Minibinder against a TIGR02444 family protein: design notes

The target is a TIGR02444 family protein from a Pseudomonadales bacterium, and the sequence used here may be one domain of a longer protein. The binder is a minibinder of 67 residues. Changes were tried one round at a time, each on the best design so far, called the template. All the structures and outcomes below were computed by a model; nothing was measured, and whether any of these designs really binds is unknown.

Target sequence: MSAHESFWDYSCRVYALPGVSTLCLRLQNEHGQDVNMLLFAAWFAGTRGELSDALLQQALAFSQSWAGAVVRPLRGARGWLKETLEDLSPVSTLERDGMQELRTQIKALELRTEQYQQTRLEALVSDVVQALTARQQQHAMSVNLQRVAACYTQPSPALQEALSALCSALASA

Starting design: MSEEKFNEIKKIALEAMKEAKDSKEIRSLAFLALRFADIFYDDLEKEDVEEFRKEIEELLEEYEKKQ

Co-folded model of the target and the binder:
Amino acid sequence: MSAHESFWDYSCRVYALPGVSTLCLRLQNEHGQDVNMLLFAAWFAGTRGELSDALLQQALAFSQSWAGAVVRPLRGARGWLKETLEDLSPVSTLERDGMQELRTQIKALELRTEQYQQTRLEALVSDVVQALTARQQQHAMSVNLQRVAACYTQPSPALQEALSALCSALASA
Amino acid sequence: MSEEKFNEIKKIALEAMKEAKDSKEIRSLAFLALRFADIFYDDLEKEDVEEFRKEIEELLEEYEKKQ
Repeated sequence: MSAHESFWDYSCRVYALPGVSTLCLRLQNEHGQDVNMLLFAAWFAGTRGELSDALLQQALAFSQSWAGAVVRPLRGARGWLKETLEDLSPVSTLERDGMQELRTQIKALELRTEQYQQTRLEALVSDVVQALTARQQQHAMSVNLQRVAACYTQPSPALQEALSALCSALASA
Repeated sequence: MSEEKFNEIKKIALEAMKEAKDSKEIRSLAFLALRFADIFYDDLEKEDVEEFRKEIEELLEEYEKKQ
């Protein structure tokens, strides 16, 4: 892994690996995880090792505040519009088209909030990298993923299996 | 969202990937497409999302084989 691979480029590269996107979806939807925080934890491990307590808390504080103040309200509005559109019987094309257009714009904003989260997380990290062996990188990745996950949900065997599988899928690159 | 509209979005994303000029661009397009499907999972049929994911992965594999 290049010492200068950006968080975005890393995310794009590893999301293309077999199983990674499916595992991230499972972690997000079944275990309440923040995919960008998981990817951040893995990216950091590869070039800098284990997250310090201070960095983890800074990343978590931003990400949870961002989710609460911006992402969830947008998702709520998108959800309300979906339910409203499903409840409409034959109605004017203008009303349906207007709501669908606004819902599409909200989806675009939700996707942009993911991209912005990555920018803010990367801004917390210095350009100084560490020379790490592959084993050190994999150990740090396992530790980092587990620490991030514990901030979002209680441990369970299913969560541990998903995290282990993700760590393996990311390491086989 | 109707199946026709989702199929239209799929077509646009897959065609953009086929026209990508380098591996950075195709991977960025793939990540955005997969995140779109994952973020809006509750708006889409699960089978359609899995089919879309498979098409994206196949295009990435084809690109990697050419390198």

The site on the target is built from helices and has three kinds of surface. One is a mostly nonpolar patch around W8, S11, C12, Y15, A16, L25 and L39. The second is an acidic spot at E110 and E114, with L111 between them. The third is a basic stretch that includes R75, R78, K82, R103 and K107.

In the starting model, the binder met this site mainly through its second helix. F31 sat against the target's W8, S11, C12, Y15 and L39, with L32 on W8 and L34 on Y15. R35 formed a salt bridge with E114 and hydrogen bonds to Y15 and Q28. D42 and D43, in the loop after the helix, formed salt bridges with the basic stretch. The third helix added R53, hydrogen-bonded to S21, and L60, against A16.

Round 1: K5R/R35Q. This pair was predicted to bind worse than the starting design, which stayed the template. K5, in the first helix, had made only slight contact with the target's T104. R35, in the second helix, had the salt bridge with E114 and the hydrogen bonds to Y15 and Q28. Glutamine has no charge to offer E114, which may have contributed, but the new model was too uncertain for its contacts to be read, and the two changes were not separated.

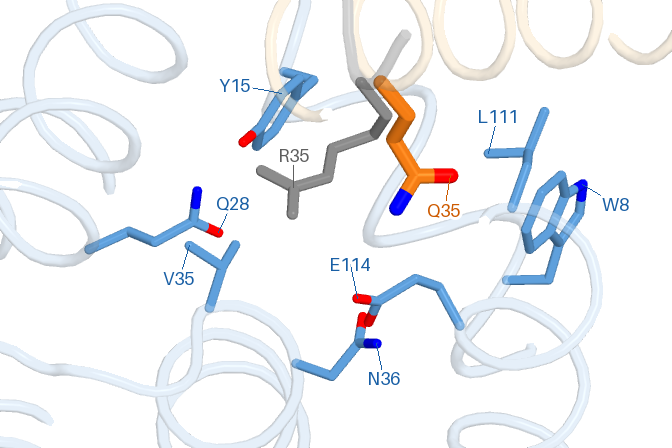
Close-up of R35Q, with the old side chain in gray, the new one in orange and target residues including Y15, Q28 and E114 in blue. These views use one predicted model apiece and draw its polar contacts as dashes; the text goes by what most predictions agree on, which may be fewer bonds.

Round 2: K24F/E57W. The modelled interaction got weaker, and the template was kept. K24, near the start of the second helix, had paired its positive charge with the target's D9. E57, in the third helix, had only brushed S21. Phenylalanine cannot replace the salt bridge to D9, a plausible part of the loss. The new placement was again uncertain, so neither change can be given the blame.

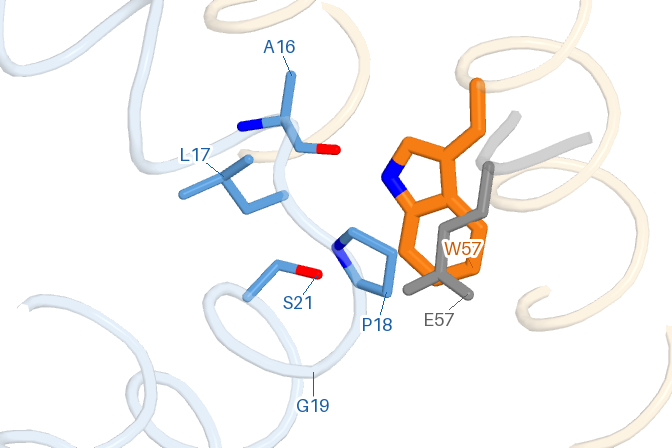
Close-up of E57W, with target residues A16, L17, P18, G19 and S21.

Round 3: D38R. This change was computed to be unfavorable, so the template stood. D38 lies in the second helix, where its side chain touched the target's L25 and hydrogen-bonded to Y15, while its backbone hydrogen-bonded to Q28. Arginine is longer and reverses the charge, so it probably could not fill the same role. No reliable model of the new contacts came out to test that.

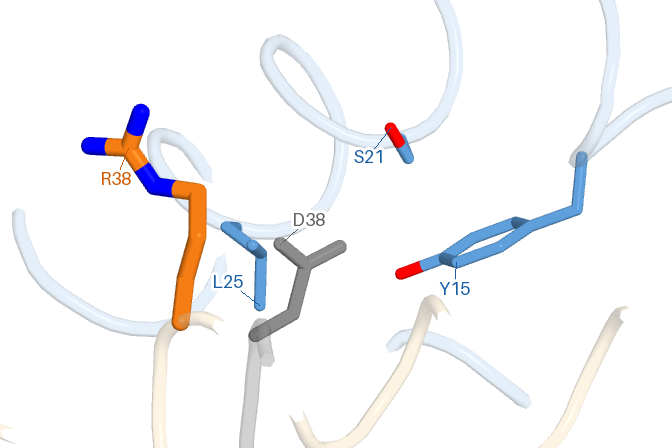
Close-up of D38R, with target residues Y15, S21 and L25.

Round 4: I39R. The change came out far ahead in the prediction and became the new template. I39, one position further along the second helix, had rested its nonpolar side chain against the target's E114. R39 formed salt bridges with both E110 and E114 and lay against K107 and E110, and its backbone hydrogen-bonded to K107. The likely reason is charge: a positive side chain suits two glutamates better than a nonpolar one does, even with the target's R75 close by. Nearby, S28 gained a hydrogen bond to W8, while D38 lost its own to Y15.

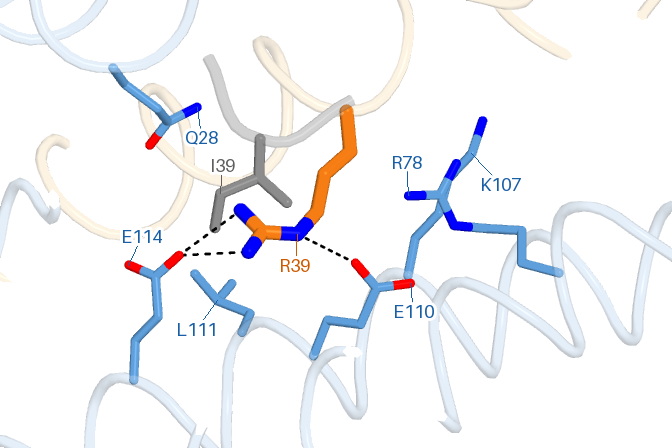
Close-up of I39R, with target residues Q28, R78, K107, E110, L111 and E114.

Round 5: F36W/L60Y. Together these were predicted to diminish binding by a wide margin, and the R39 template was retained. F36, in the second helix, had covered the target's K107 and A108; W36 kept both and also reached T104 and L111. In the third helix, Y60 still met A16, as L60 had. The contacts at the two changed positions therefore don't explain the drop. Losses appeared elsewhere, including the S28 hydrogen bond to W8 and the F40 contact with K107. Which change did the harm is unknown.

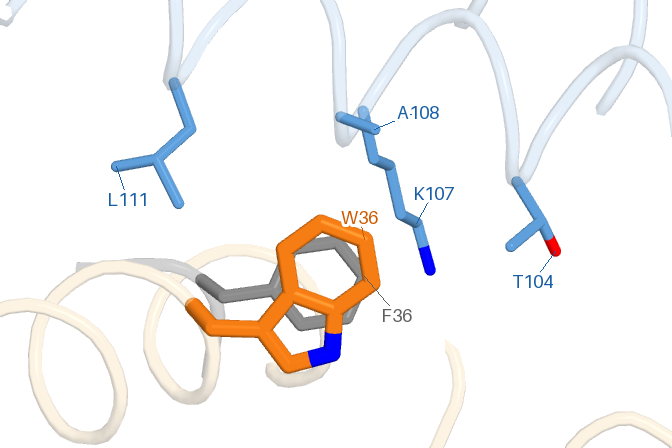
Close-up of F36W, with target residues T104, K107, A108 and L111.

Round 6: F31Y. Binding was predicted to be worse, and F31 stayed in the template. This residue sits in the middle of the nonpolar patch, on the second helix. Y31 still touched the target's W8, S11, C12 and Y15 but no longer L39, and the neighboring R35 lost its hydrogen bond to Y15. Tyrosine differs from phenylalanine only by a hydroxyl group, and that added polarity may suit this largely nonpolar surroundings poorly.

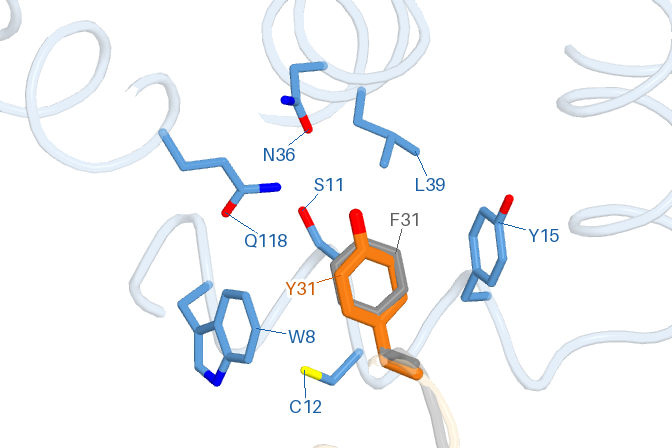
Close-up of F31Y, with target residues W8, S11, C12, Y15, N36, L39 and Q118.

Round 7: D38N. The prediction put this change behind the template, which did not move. Asparagine is close to aspartate in size but has no charge. Both residues touched the target's L25, so the direct contact was unchanged. What differed was next door: R35 lost its hydrogen bonds to Y15 and Q28, while F36 gained L111. Losing the negative charge at 38 may have unsettled R35, though the model doesn't show this directly.

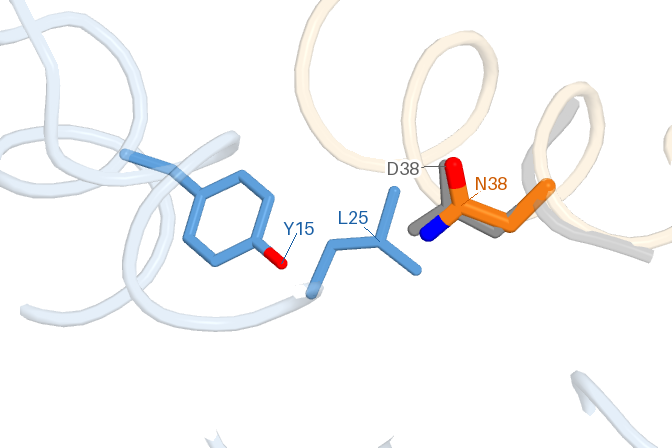
Close-up of D38N on the round 4 template, with target residues Y15 and L25.

Round 8: L32G. The modelled interaction became much weaker, and L32 was kept. This leucine of the second helix had lain against the target's W8, L111 and Q115. Glycine has no side chain to replace it, and no steady contact with the target remained at this position. Losing that nonpolar bulk is the simplest explanation. R35 also lost its contact with L111, and F36 lost A108.

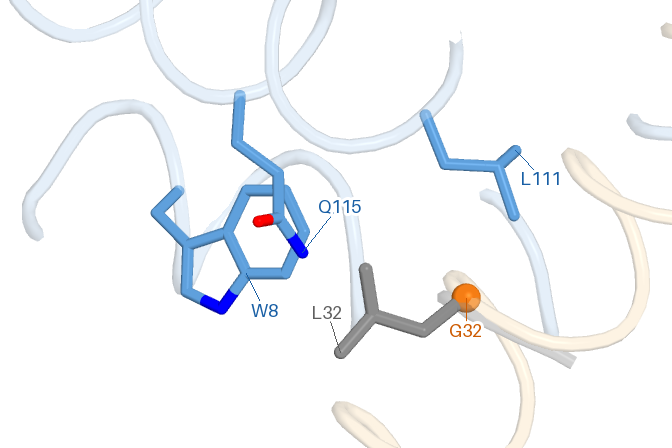
Close-up of L32G, with target residues W8, L111 and Q115.

Round 9: R35Q. Now tested alone, this change was computed to be strongly unfavorable, and R35 remained. The arginine had held the salt bridge with the target's E114, hydrogen bonds to Y15 and Q28, and contacts with Y15, V35 and L111. Q35 kept only L111. Glutamine is shorter and neutral, so it could not renew the charge pairing with E114, which probably accounts for much of the loss. Contacts made by F31, R39 and E57 were reduced as well.

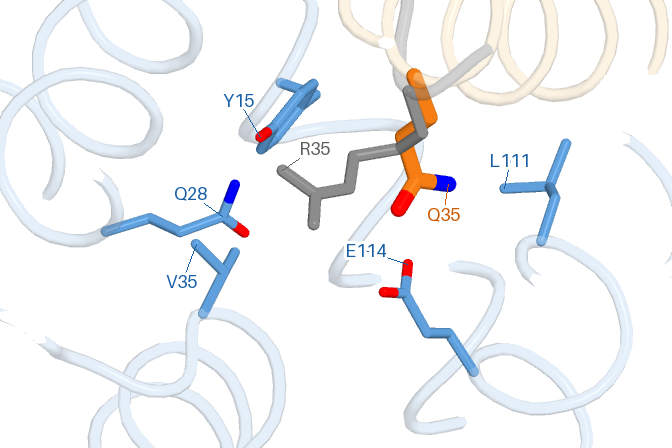
Close-up of R35Q on the round 4 template, with target residues Y15, Q28, V35, L111 and E114.

Round 10: L32I. This change was predicted to make almost no difference, so the template was left as it was. I32 kept its contact with the target's W8 but not those with L111 and Q115, while F36 picked up L111. Isoleucine has the same nonpolar character and nearly the same bulk as leucine, which may be why so little changed overall.

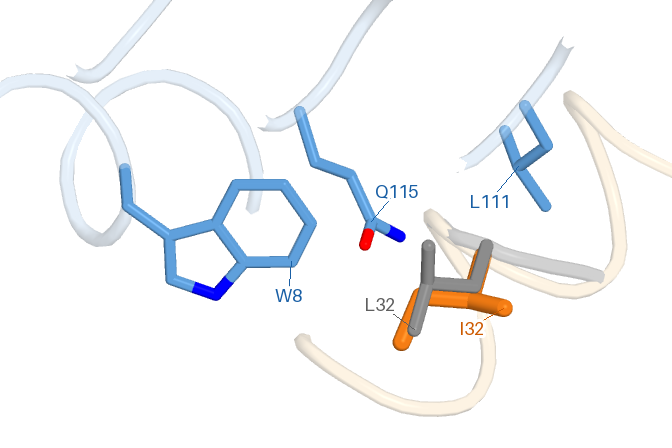
Close-up of L32I, with target residues W8, L111 and Q115.

Round 11: K5F/E57K. The pair fell far behind in the prediction and was not carried forward. K5, in the first helix, had made slight contact with the target's D97 and E101. F5 instead lay against R103, T104 and K107. In the third helix, E57 had hydrogen-bonded to S21, and K57 did so to T22. Phenylalanine gives up a positive charge near acidic residues, a possible cost, but the round doesn't separate the two changes.

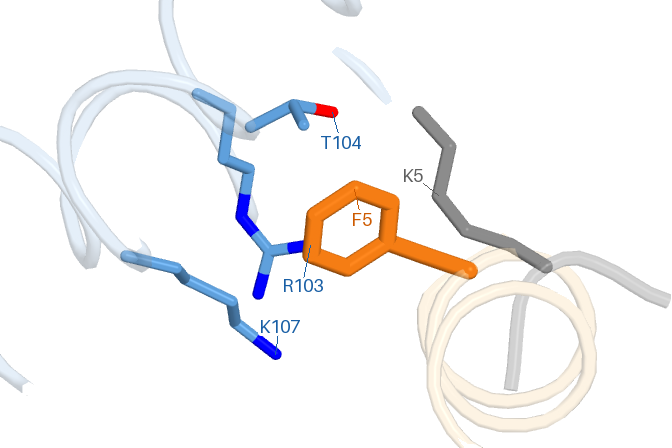
Close-up of K5F, with the old binder laid onto the new pose and target residues R103, T104 and K107.

Round 12: R27Y/S28E. Together these were predicted to boost binding, and both entered the template. The two are neighbors early in the second helix. R27 had touched only the target's C12, whereas Y27 covered C12, R13 and A16. S28 had a hydrogen bond to W8; E28 kept it and also lay against W8 and C12. The larger side chains probably cover more of this surface. Their shares of the gain can't be told apart, and it came even though D42 lost its salt bridges with R78 and R103.

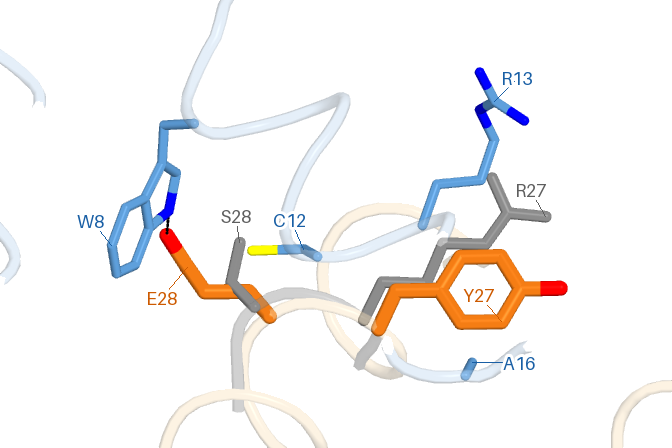
Close-up of R27Y/S28E, with target residues W8, C12, R13 and A16.

Round 13: D38N. On the new template this change was again predicted to bind worse, and D38 stayed. N38 touched the target's L25 just as D38 had, and the only other difference was a new contact between M1 and Q100. The contacts therefore don't explain the result. All that can be said is that the model favored the charged side chain over its neutral counterpart.

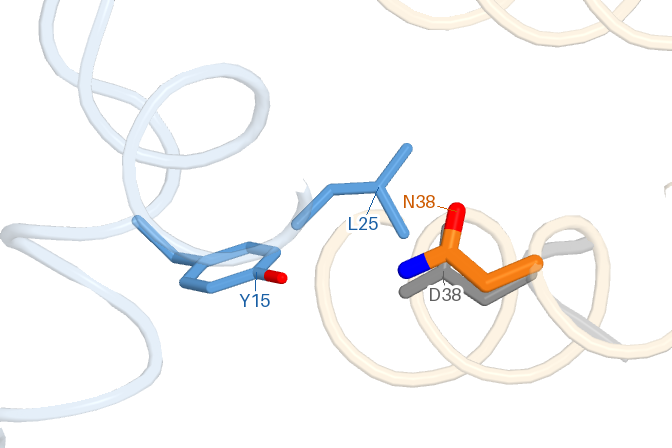
Close-up of D38N on the round 12 template, with target residues Y15 and L25.

Round 14: L34Y. The modelled interaction got stronger, and Y34 joined the template. L34, in the second helix, had rested on the target's Y15. Y34 kept that contact and added S21. A larger aromatic side chain can cover more surface here, and its hydroxyl is at home near a polar serine. The D42 salt bridges with R78 and R103 also returned, which may have helped.

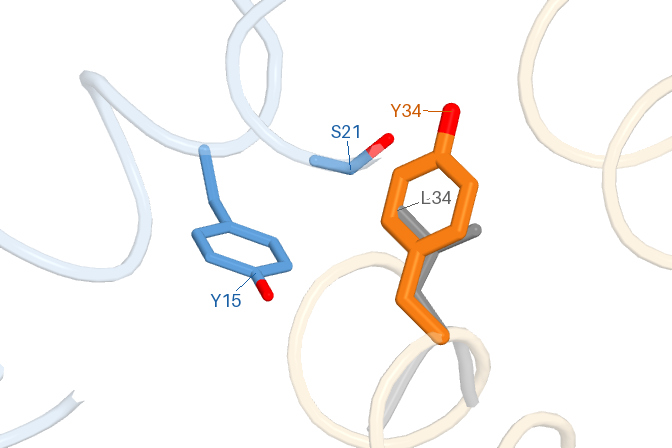
Close-up of L34Y, with target residues Y15 and S21.

Round 15: K5E/D38N. This combination was computed to be highly unfavorable, and the template was kept. K5 had formed a salt bridge with the target's E101 and touched T104. E5 switched partners, with a salt bridge to K107 and a hydrogen bond to T104. N38 kept L25 and gained a hydrogen bond to Y15, along with one from its backbone to Q28. The new local contacts thus don't account for the drop. D38N had been unfavorable alone on earlier templates; how much K5E added is unknown.

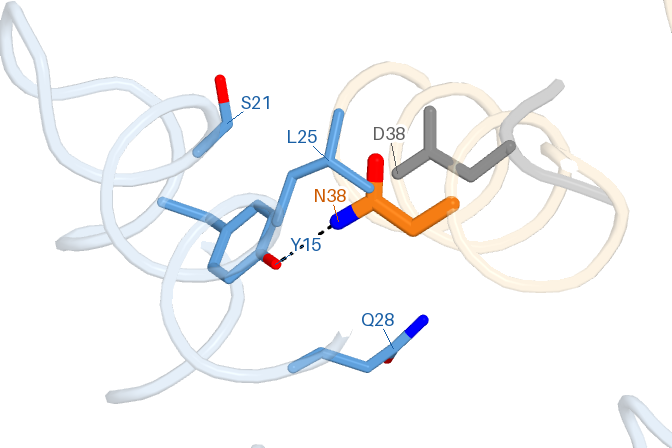
Close-up of D38N on the round 14 template, with target residues Y15, S21, L25 and Q28.

Round 16: R39E. Predicted binding was much worse, so R39 was retained. The arginine had formed salt bridges with the target's E110 and E114. E39 paired with R75 instead, but put its negative charge close to those same glutamates. Repulsion there, in place of attraction, is the likely reason. L32 and R35 also lost their contacts with L111.

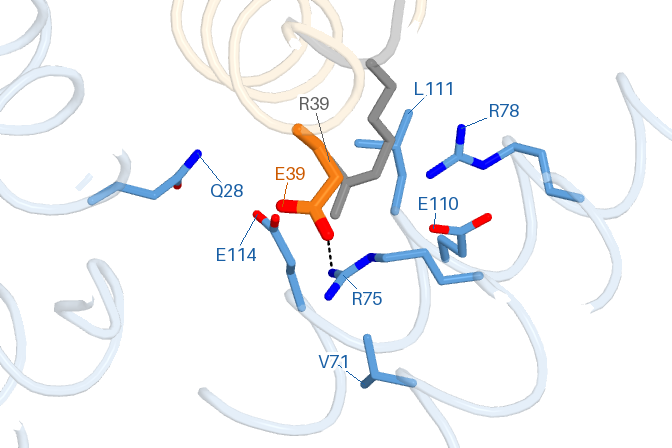
Close-up of R39E, with target residues Q28, V71, R75, R78, E110, L111 and E114.

The best design overall was the template from round 14, which carries R27Y, S28E, L34Y and I39R. It was predicted to bind far better than the starting design, with a confident modelled interface.

Final design: MSEEKFNEIKKIALEAMKEAKDSKEIYELAFLAYRFADRFYDDLEKEDVEEFRKEIEELLEEYEKKQ

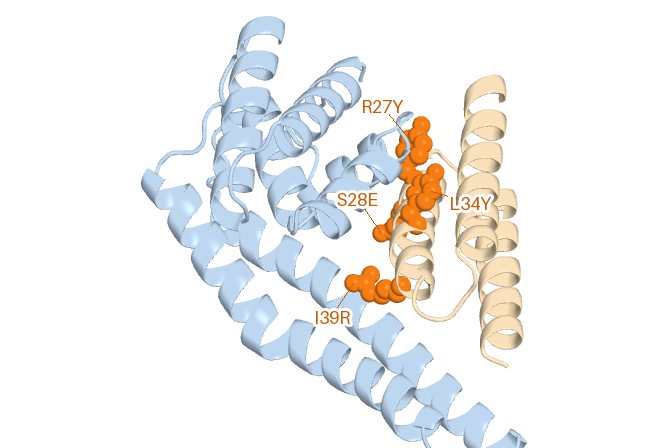
The whole final complex, with the target in pale blue, the binder in pale orange and the side chains that differ from the start as orange spheres.

What this target wants from a binder

The predictions favor a second helix that matches the target's nonpolar patch on one stretch and its acidic spot on another. Against W8, S11, C12, Y15 and L39, position 31 favored phenylalanine over tyrosine. Position 32 needs nonpolar bulk: leucine and isoleucine came out about even, and glycine was far worse. Position 34 favored tyrosine over leucine, beside Y15 and S21. Tyrosine at 27 and glutamate at 28 were favored as a pair, so neither can be credited alone.

Near E110 and E114, the predictions favor positive charge. At position 39, arginine was far better than isoleucine or glutamate. At 35, arginine was far better than glutamine when tested alone. Position 38, by contrast, favored aspartate over both arginine and asparagine, for reasons the contacts only partly suggest.

Other positions are less certain. Every round that replaced K5, K24, F36, E57 or L60 was unfavorable, but always alongside a second change, so keeping them is the cautious choice rather than a proven need. D42 and D43 were never varied, though their modelled salt bridges with the basic stretch make them sensible to keep. Above all, the predictions advise against removing nonpolar bulk at 32, losing the positive charge at 35, or placing a negative one at 39.